# Side-chain replacements in a minibinder against Rpo4

The target was DNA-directed RNA polymerase subunit Rpo4 from the TACK group.

Target sequence: MPKKIVECKEATISAVKEFLEKLKESVELSPMQRVTLDYASKLAKLPSEKAEALVSKLVEEFKLSRFTAVQIANILPQTIEELRTLLVVEGRIFLTSELEKMLSIIKEFSE

Starting binder sequence: GNMSDAARFQSSPRGRRLLRELEAKADRAIADPDASDERLLRVIWSLVAGAAEFLEEYGDDLSPTEQRLAFAQGIALAQRVLEKLAAQNQ

The predicted pose of the binder on its target:
Amino acid sequence: MPKKIVECKEATISAVKEFLEKLKESVELSPMQRVTLDYASKLAKLPSEKAEALVSKLVEEFKLSRFTAVQIANILPQTIEELRTLLVVEGRIFLTSELEKMLSIIKEFSE
Amino acid sequence: GNMSDAARFQSSPRGRRLLRELEAKADRAIADPDASDERLLRVIWSLVAGAAEFLEEYGDDLSPTEQRLAFAQGIALAQRVLEKLAAQNQ
Repeated sequence: MPKKIVECKEATISAVKEFLEKLKESVELSPMQRVTLDYASKLAKLPSEKAEALVSKLVEEFKLSRFTAVQIANILPQTIEELRTLLVVEGRIFLTSELEKMLSIIKEFSE
Repeated sequence: GNMSDAARFQSSPRGRRLLRELEAKADRAIADPDASDERLLRVIWSLVAGAAEFLEEYGDDLSPTEQRLAFAQGIALAQRVLEKLAAQNQ
């Protein structure tokens, strides 16, 4: 039987929320899991579909890693400085015009 | 303003302490060549829960953006440990 590769998918805050909501249907959540669900619910700014659409658009348009695109979707940076902080892990330089375009896309999805 | 909410959190004593504590936990789990799947899963949950516990204690002093940053950092560190778990199950 061939081994299947287990794929890691970077999780948005909304994905954590949805996971814990589903888990709650089958088991009683621990106190820590309940606090986690409470904060995931409070902090998720985008519905899961919209968060994933933003991730996909950033990956496709700027060739970002999924890790970085998910961080952007979770944090929703509002300034070039915040965005630069999240992009450090990409290991390449982005033009100011590219950063401004990214922020415009992020703002569009945040509305 | 002169400083964003994200930069304020990352430079604050509480923000730096949270990040150091969660990073150390993640780094220890990643560095352990003998970590079981069960231990890695427990560490993954403790990283997300650690961020949530921080917010329960200090969240009233933080903006919504700072709260999202703290929570997202817990998720990101948990994801790094999840990558190790996935790799050792190939």

All structures and effects on binding described here were predicted by computation, and none was measured in a laboratory.

## S46→E

Replacing S46 in binder helix 3 with glutamate left predicted affinity about the same. Neither side chain held a steady contact with the target, so the new charge apparently had no partner. Binder A52 lost its contact with target T36, and the starting design remained the parent sequence.

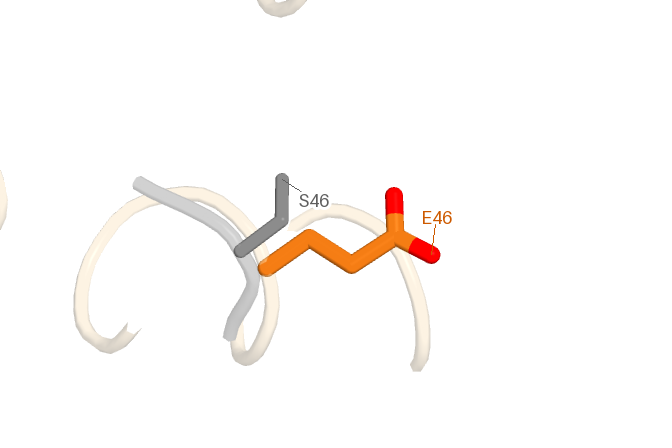
S46→E, with the old side chain gray and the new one orange; target residues, blue in close-ups, are too distant to appear here. Dashes in these pictures mark polar contacts in a single prediction; a bond that most other predictions lack is treated as absent in the text.

## L69→Y

With L69→Y in helix 4, computed binding went up sharply. The leucine had rested against target I75, whereas the tyrosine reached both I75 and L86, probably covering this hydrophobic patch more fully. Elsewhere, binder Q73 gained a hydrogen bond to target Q71 and binder W45 met target Q33, while binder A52 left target T36. This variant became the parent sequence.

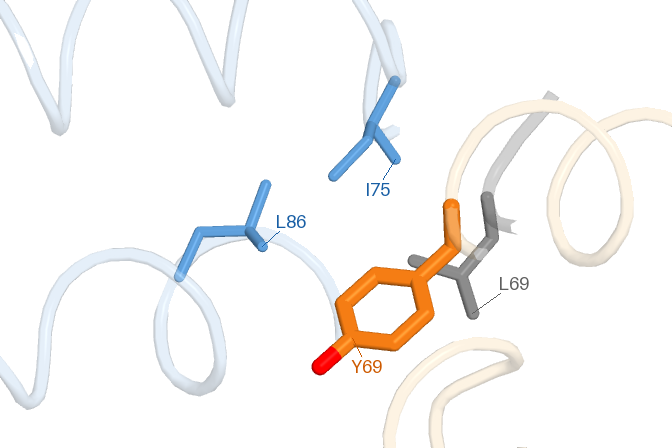
L69→Y beside target I75 and L86.

## Q67→V

The Q67→V variant, also in helix 4, ranked far worse and was dropped. The glutamine had lain against target L43, but with valine the binder could not be placed reliably, leaving no contacts to compare. Valine is nonpolar and its β-branched shape suits helices poorly, either of which may have mattered.

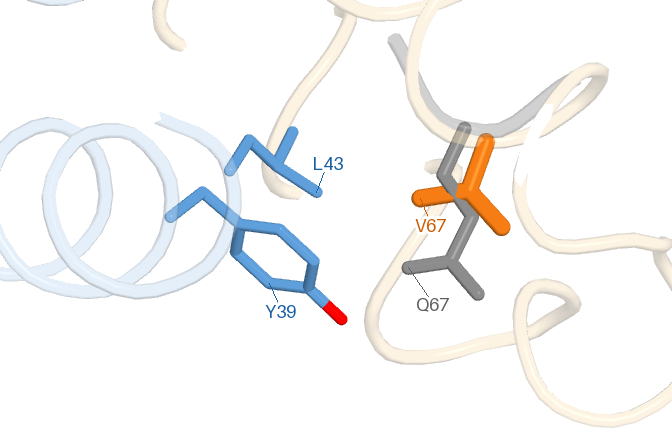
Q67→V with target Y39 and L43.

## A49→W

Predicted affinity fell steeply with A49→W in helix 3. The tryptophan kept the alanine's contact with target M32 and added target Q33, and binder Q67 gained a hydrogen bond to target K42. However, binder W45, one turn away, lost target L20, suggesting that a second large ring disturbed the seating of the first. The parent sequence kept A49.

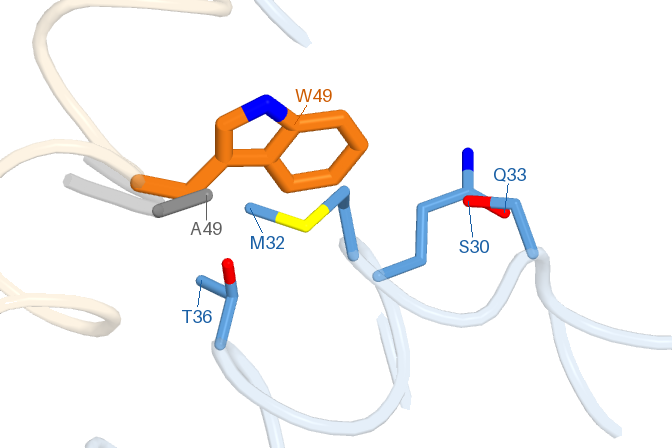
A49→W among target S30, M32, Q33 and T36.

## A6→V

A6→V in helix 1 was superior by the score. The alanine had only grazed target T85, while the valine settled against both T85 and L86. Its extra methyl groups probably extended the nonpolar contact around the patch already occupied by binder Y69. The replacement was carried forward in the parent sequence.

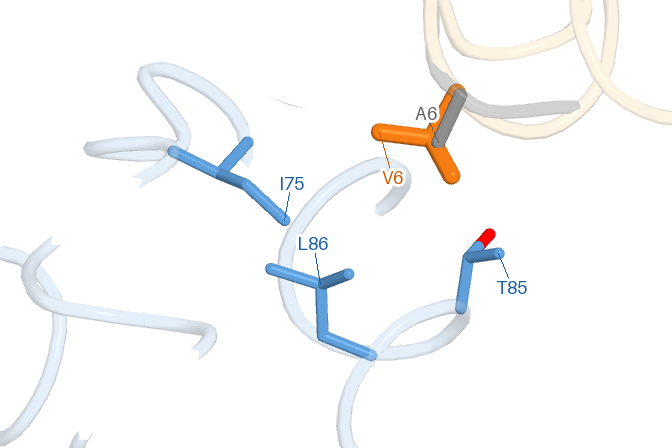
A6→V near target I75, T85 and L86.

## A86→W

Computed binding held about level with A86→W, near the end of helix 4. The indole made fuller contact with target C8, a loop residue that the alanine had scarcely reached. Extra surface at this edge of the interface seemed to be worth little, and the replacement was not kept.

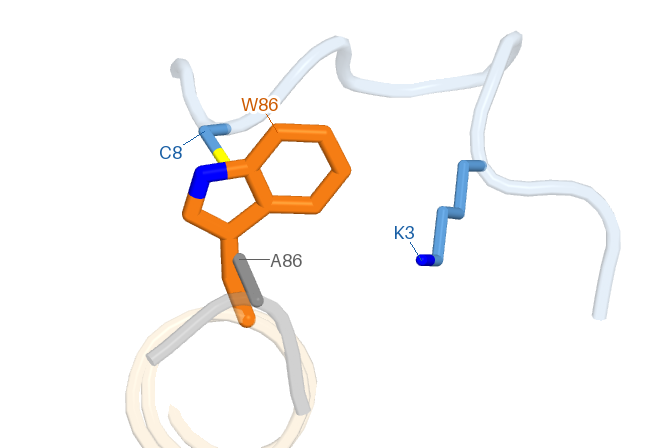
A86→W with target K3 and C8.

## A86→I

A86→I ranked about the same as the parent sequence. The isoleucine lay against the target's V6 and C8, and binder Q79 also picked up target C8. Aliphatic bulk thus added contacts here without a clear benefit, as aromatic bulk had, and alanine stayed.

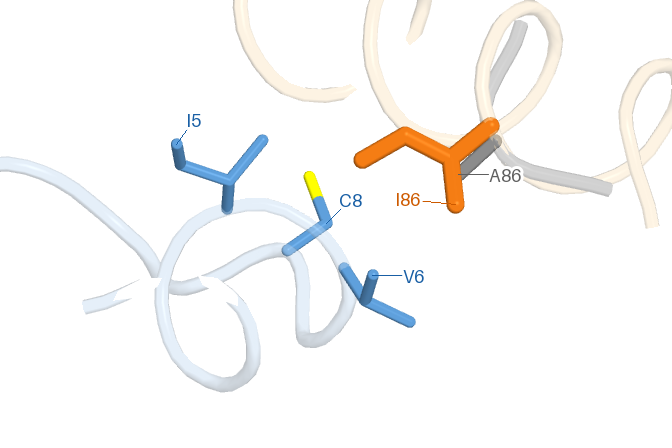
A86→I alongside target I5, V6 and C8.

## Q67→W

The Q67→W variant was inferior by the score. In the parent sequence, the glutamine touched target L43 and formed a hydrogen bond with target K42. Tryptophan gave up that bond and leaned on target Y39 and L43. Binder L55 also lost its backbone hydrogen bond to target Y39, although binder V48 gained contact with target T36. The added packing apparently did not compensate for losing the polar amide, and glutamine was retained.

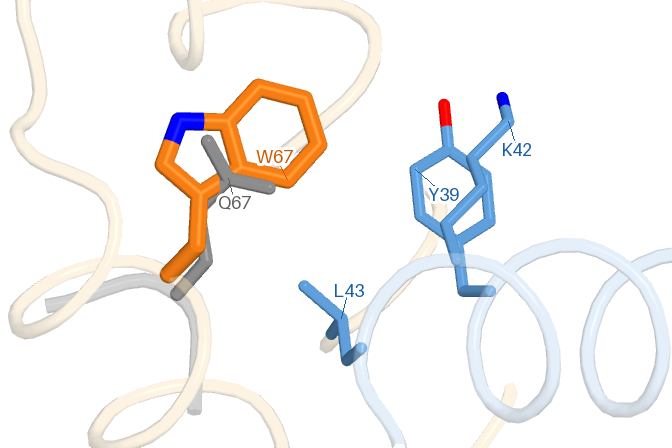
Q67→W next to target Y39, K42 and L43.

## V48→L

Predicted affinity rose with V48→L in helix 3. The valine had only brushed target T36, and the longer leucine made full contact, plausibly filling a gap while also suiting the helix better. Binder W45, E53 and E56 gained contacts with target T36, V35 and Y39, respectively. The backbone hydrogen bond between binder L55 and target Y39 disappeared, so it was evidently dispensable. L48 joined V6 and Y69 in the parent sequence.

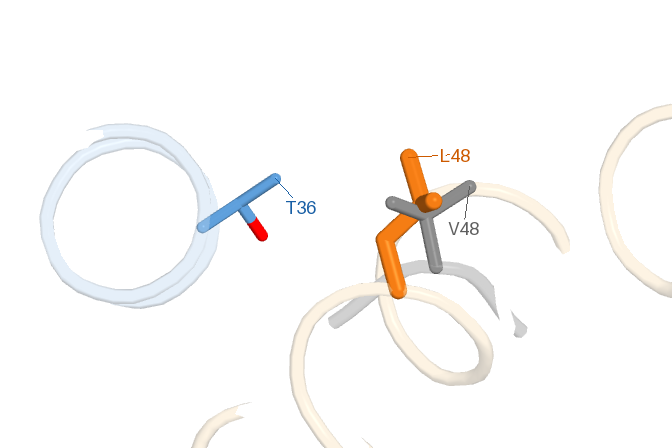
V48→L and target T36.

## Q79→E

With Q79→E in helix 4, computed binding went down. The glutamine had lain along target K9 and E10, hydrogen bonding to the K9 backbone. Glutamate bonded to the backbone of target A11 instead and remained against E10, while binder A76 gained contact with target F67. The likely costs were the loss of the amide's hydrogen bond donor and a new negative charge beside target E10. The parent sequence was unchanged.

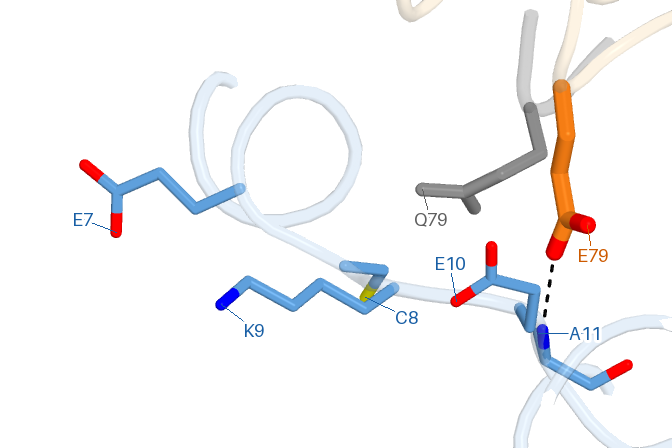
Q79→E beside the target stretch from E7 to A11.

## L41→Q

L41→Q in helix 3 made no appreciable difference to the ranking. The leucine's contact with target M1 gave way to a glancing approach to target K4, which binder W45 now also touched. Hydrophobic contact with the target's N-terminus therefore appeared unimportant, and the variant was not adopted.

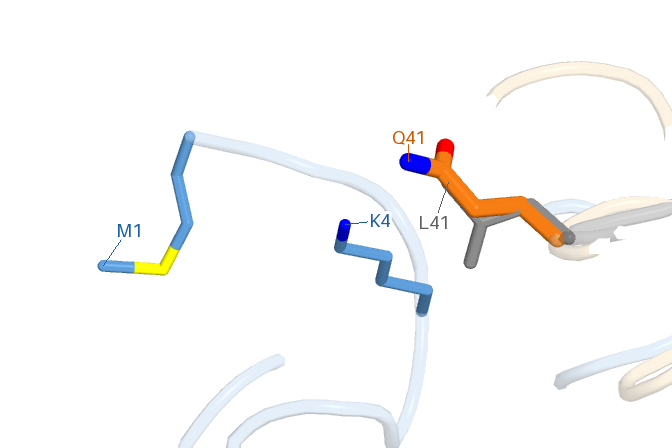
L41→Q with target M1 and K4.

## D37→P

Predicted affinity was essentially unmoved by D37→P. Neither residue engaged the target consistently. The position lay at the start of helix 3, where proline is generally easier to accommodate than in mid-helix, which may explain the tolerance. The parent sequence kept D37.

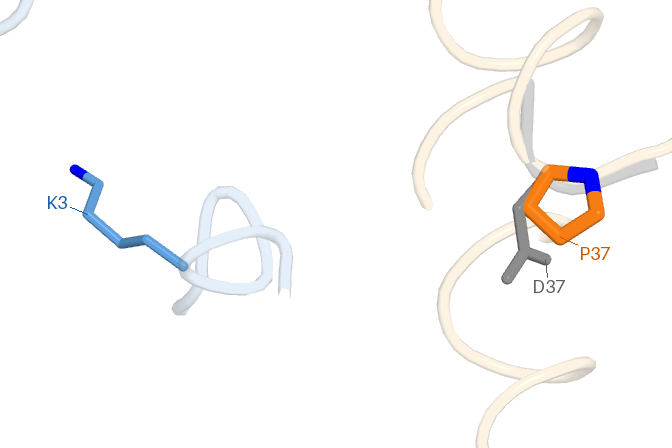
D37→P with target K3.

## Q10→H

The Q10→H variant in helix 1 was comparable to the parent sequence by the score. The glutamine had only skimmed target T85, so there was probably little to lose when histidine made no lasting contact. Binder W45 also parted from target T36 without evident cost. The replacement was left out.

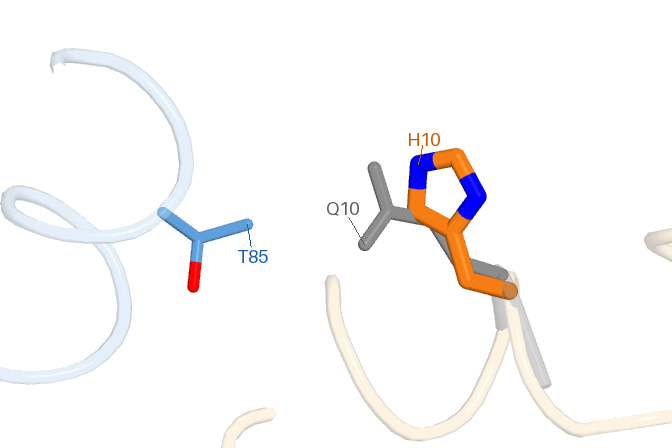
Q10→H near target T85.

## Q67→W in the L48 background

Repeated on the parent sequence that now carried L48, Q67→W ranked far worse and was discarded. Here the glutamine had made only marginal contact with target L43. Tryptophan again lay against target Y39 and L43, and binder E53 lost target V35. There was no bond to target K42 to lose this time, so that bond could not account for both tryptophan results. The contacts did not explain the size of the drop.

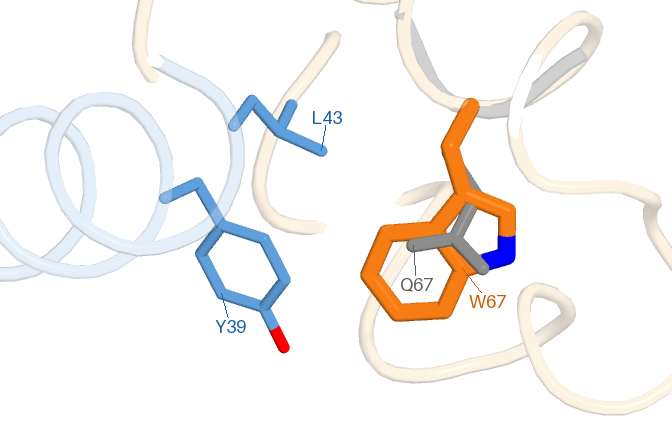
Q67→W beside target Y39 and L43.

## R68→E

Computed binding went down heavily with the charge reversal R68→E in helix 4. The arginine had stretched across target L43, N74 and I75 and formed a hydrogen bond to the I75 backbone. Glutamate kept L43 and made a salt bridge with target K45, but lost the rest. Its shorter side chain cannot donate a hydrogen bond to a backbone carbonyl, and the salt bridge was apparently a poor substitute.

The changes spread further. Binder W45 lost target M32 and T36, binder A72 shifted from target I75 to N74, binder A76 met target F67, and binder L55 regained its backbone bond to target Y39. The parent sequence retained R68.

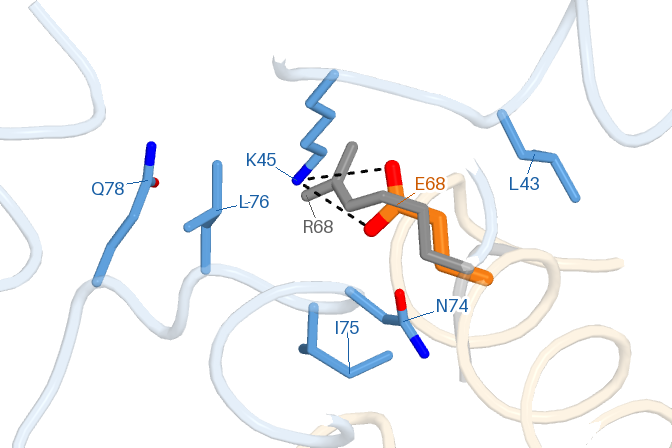
R68→E among target L43, K45, N74, I75, L76 and Q78.

## Q67→N

Q67→N ranked on a par with the parent sequence and was not carried forward. Like glutamine, asparagine only just reached target L43. Set beside the valine and tryptophan variants, this suggested that the position preferred a modest polar side chain, even when it made little direct contact.

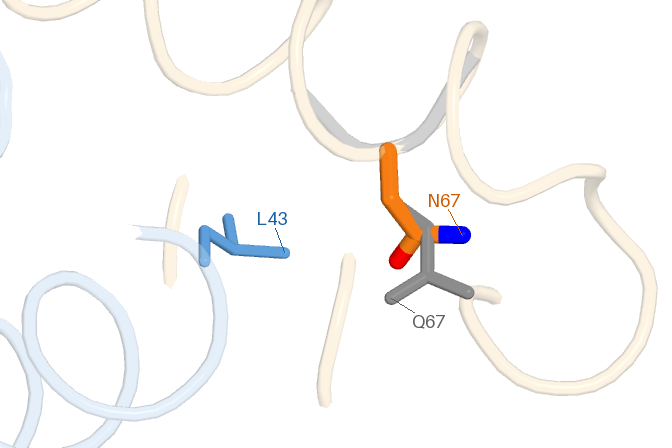
Q67→N with target L43.

## V6→T

Predicted affinity stayed about the same with V6→T in binder helix 1. The valine had by now been resting against target E82 and T85. Threonine, similar in shape, kept T85 and formed side-chain and backbone hydrogen bonds to E82, while binder A72 moved from target I75 to N74. The polar bonds may have offset the loss of nonpolar surface. Valine stayed in place.

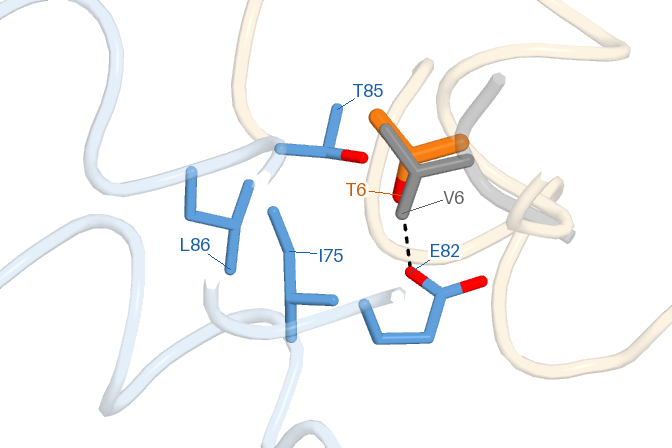
V6→T near target I75, E82, T85 and L86.

## The resulting design and the target's preferences

The best design overall carried A6→V, V48→L and L69→Y. It ranked far better than the starting design, and its interface was predicted with confidence.

Final binder sequence: GNMSDVARFQSSPRGRRLLRELEAKADRAIADPDASDERLLRVIWSLLAGAAEFLEEYGDDLSPTEQRYAFAQGIALAQRVLEKLAAQNQ

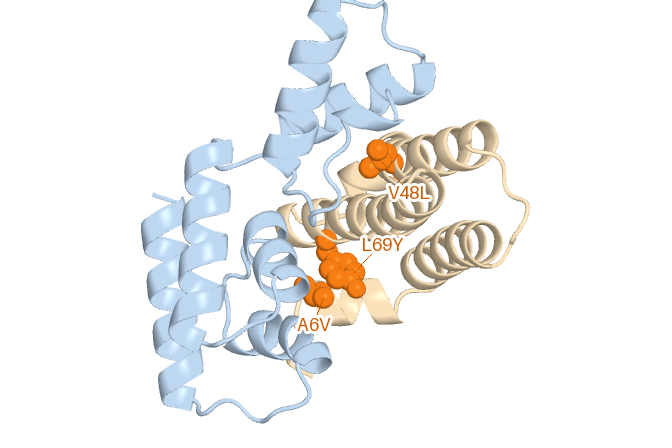
The whole final complex, with the target pale blue, the binder pale orange and the side chains changed from the start shown as orange spheres.

Binder helices 3 and 4 carried most of the modelled interface. In helix 3, W45 spanned target F19, L20, M32, Q33 and T36, while binder A52, L55 and E56 gathered around target Y39. In helix 4, F71 met target I13, Y39, A40 and L43, and binder I75 met target A11, I13 and V16. None of these binder residues was replaced, so the case for keeping large hydrophobic side chains at 45, 71 and 75 rested on contacts alone.

Among the binder positions tested, the predictions favored tyrosine at 69 over target I75 and L86, leucine at 48 against target T36, and a small branched residue, valine or threonine, at 6 beside target T85. They also favored keeping arginine at 68 and glutamine at 79, both able to donate hydrogen bonds to the target backbone, along with alanine at 49 and an amide at 67.

The predictions weighed against glutamate at binder positions 68 and 79, tryptophan at 49, and valine or tryptophan at 67. They were indifferent to the replacements tried at 10, 37, 41, 46 and 86. Added contacts alone were a poor guide, and the favored replacements were moderate increases in size at positions already facing uncharged target side chains.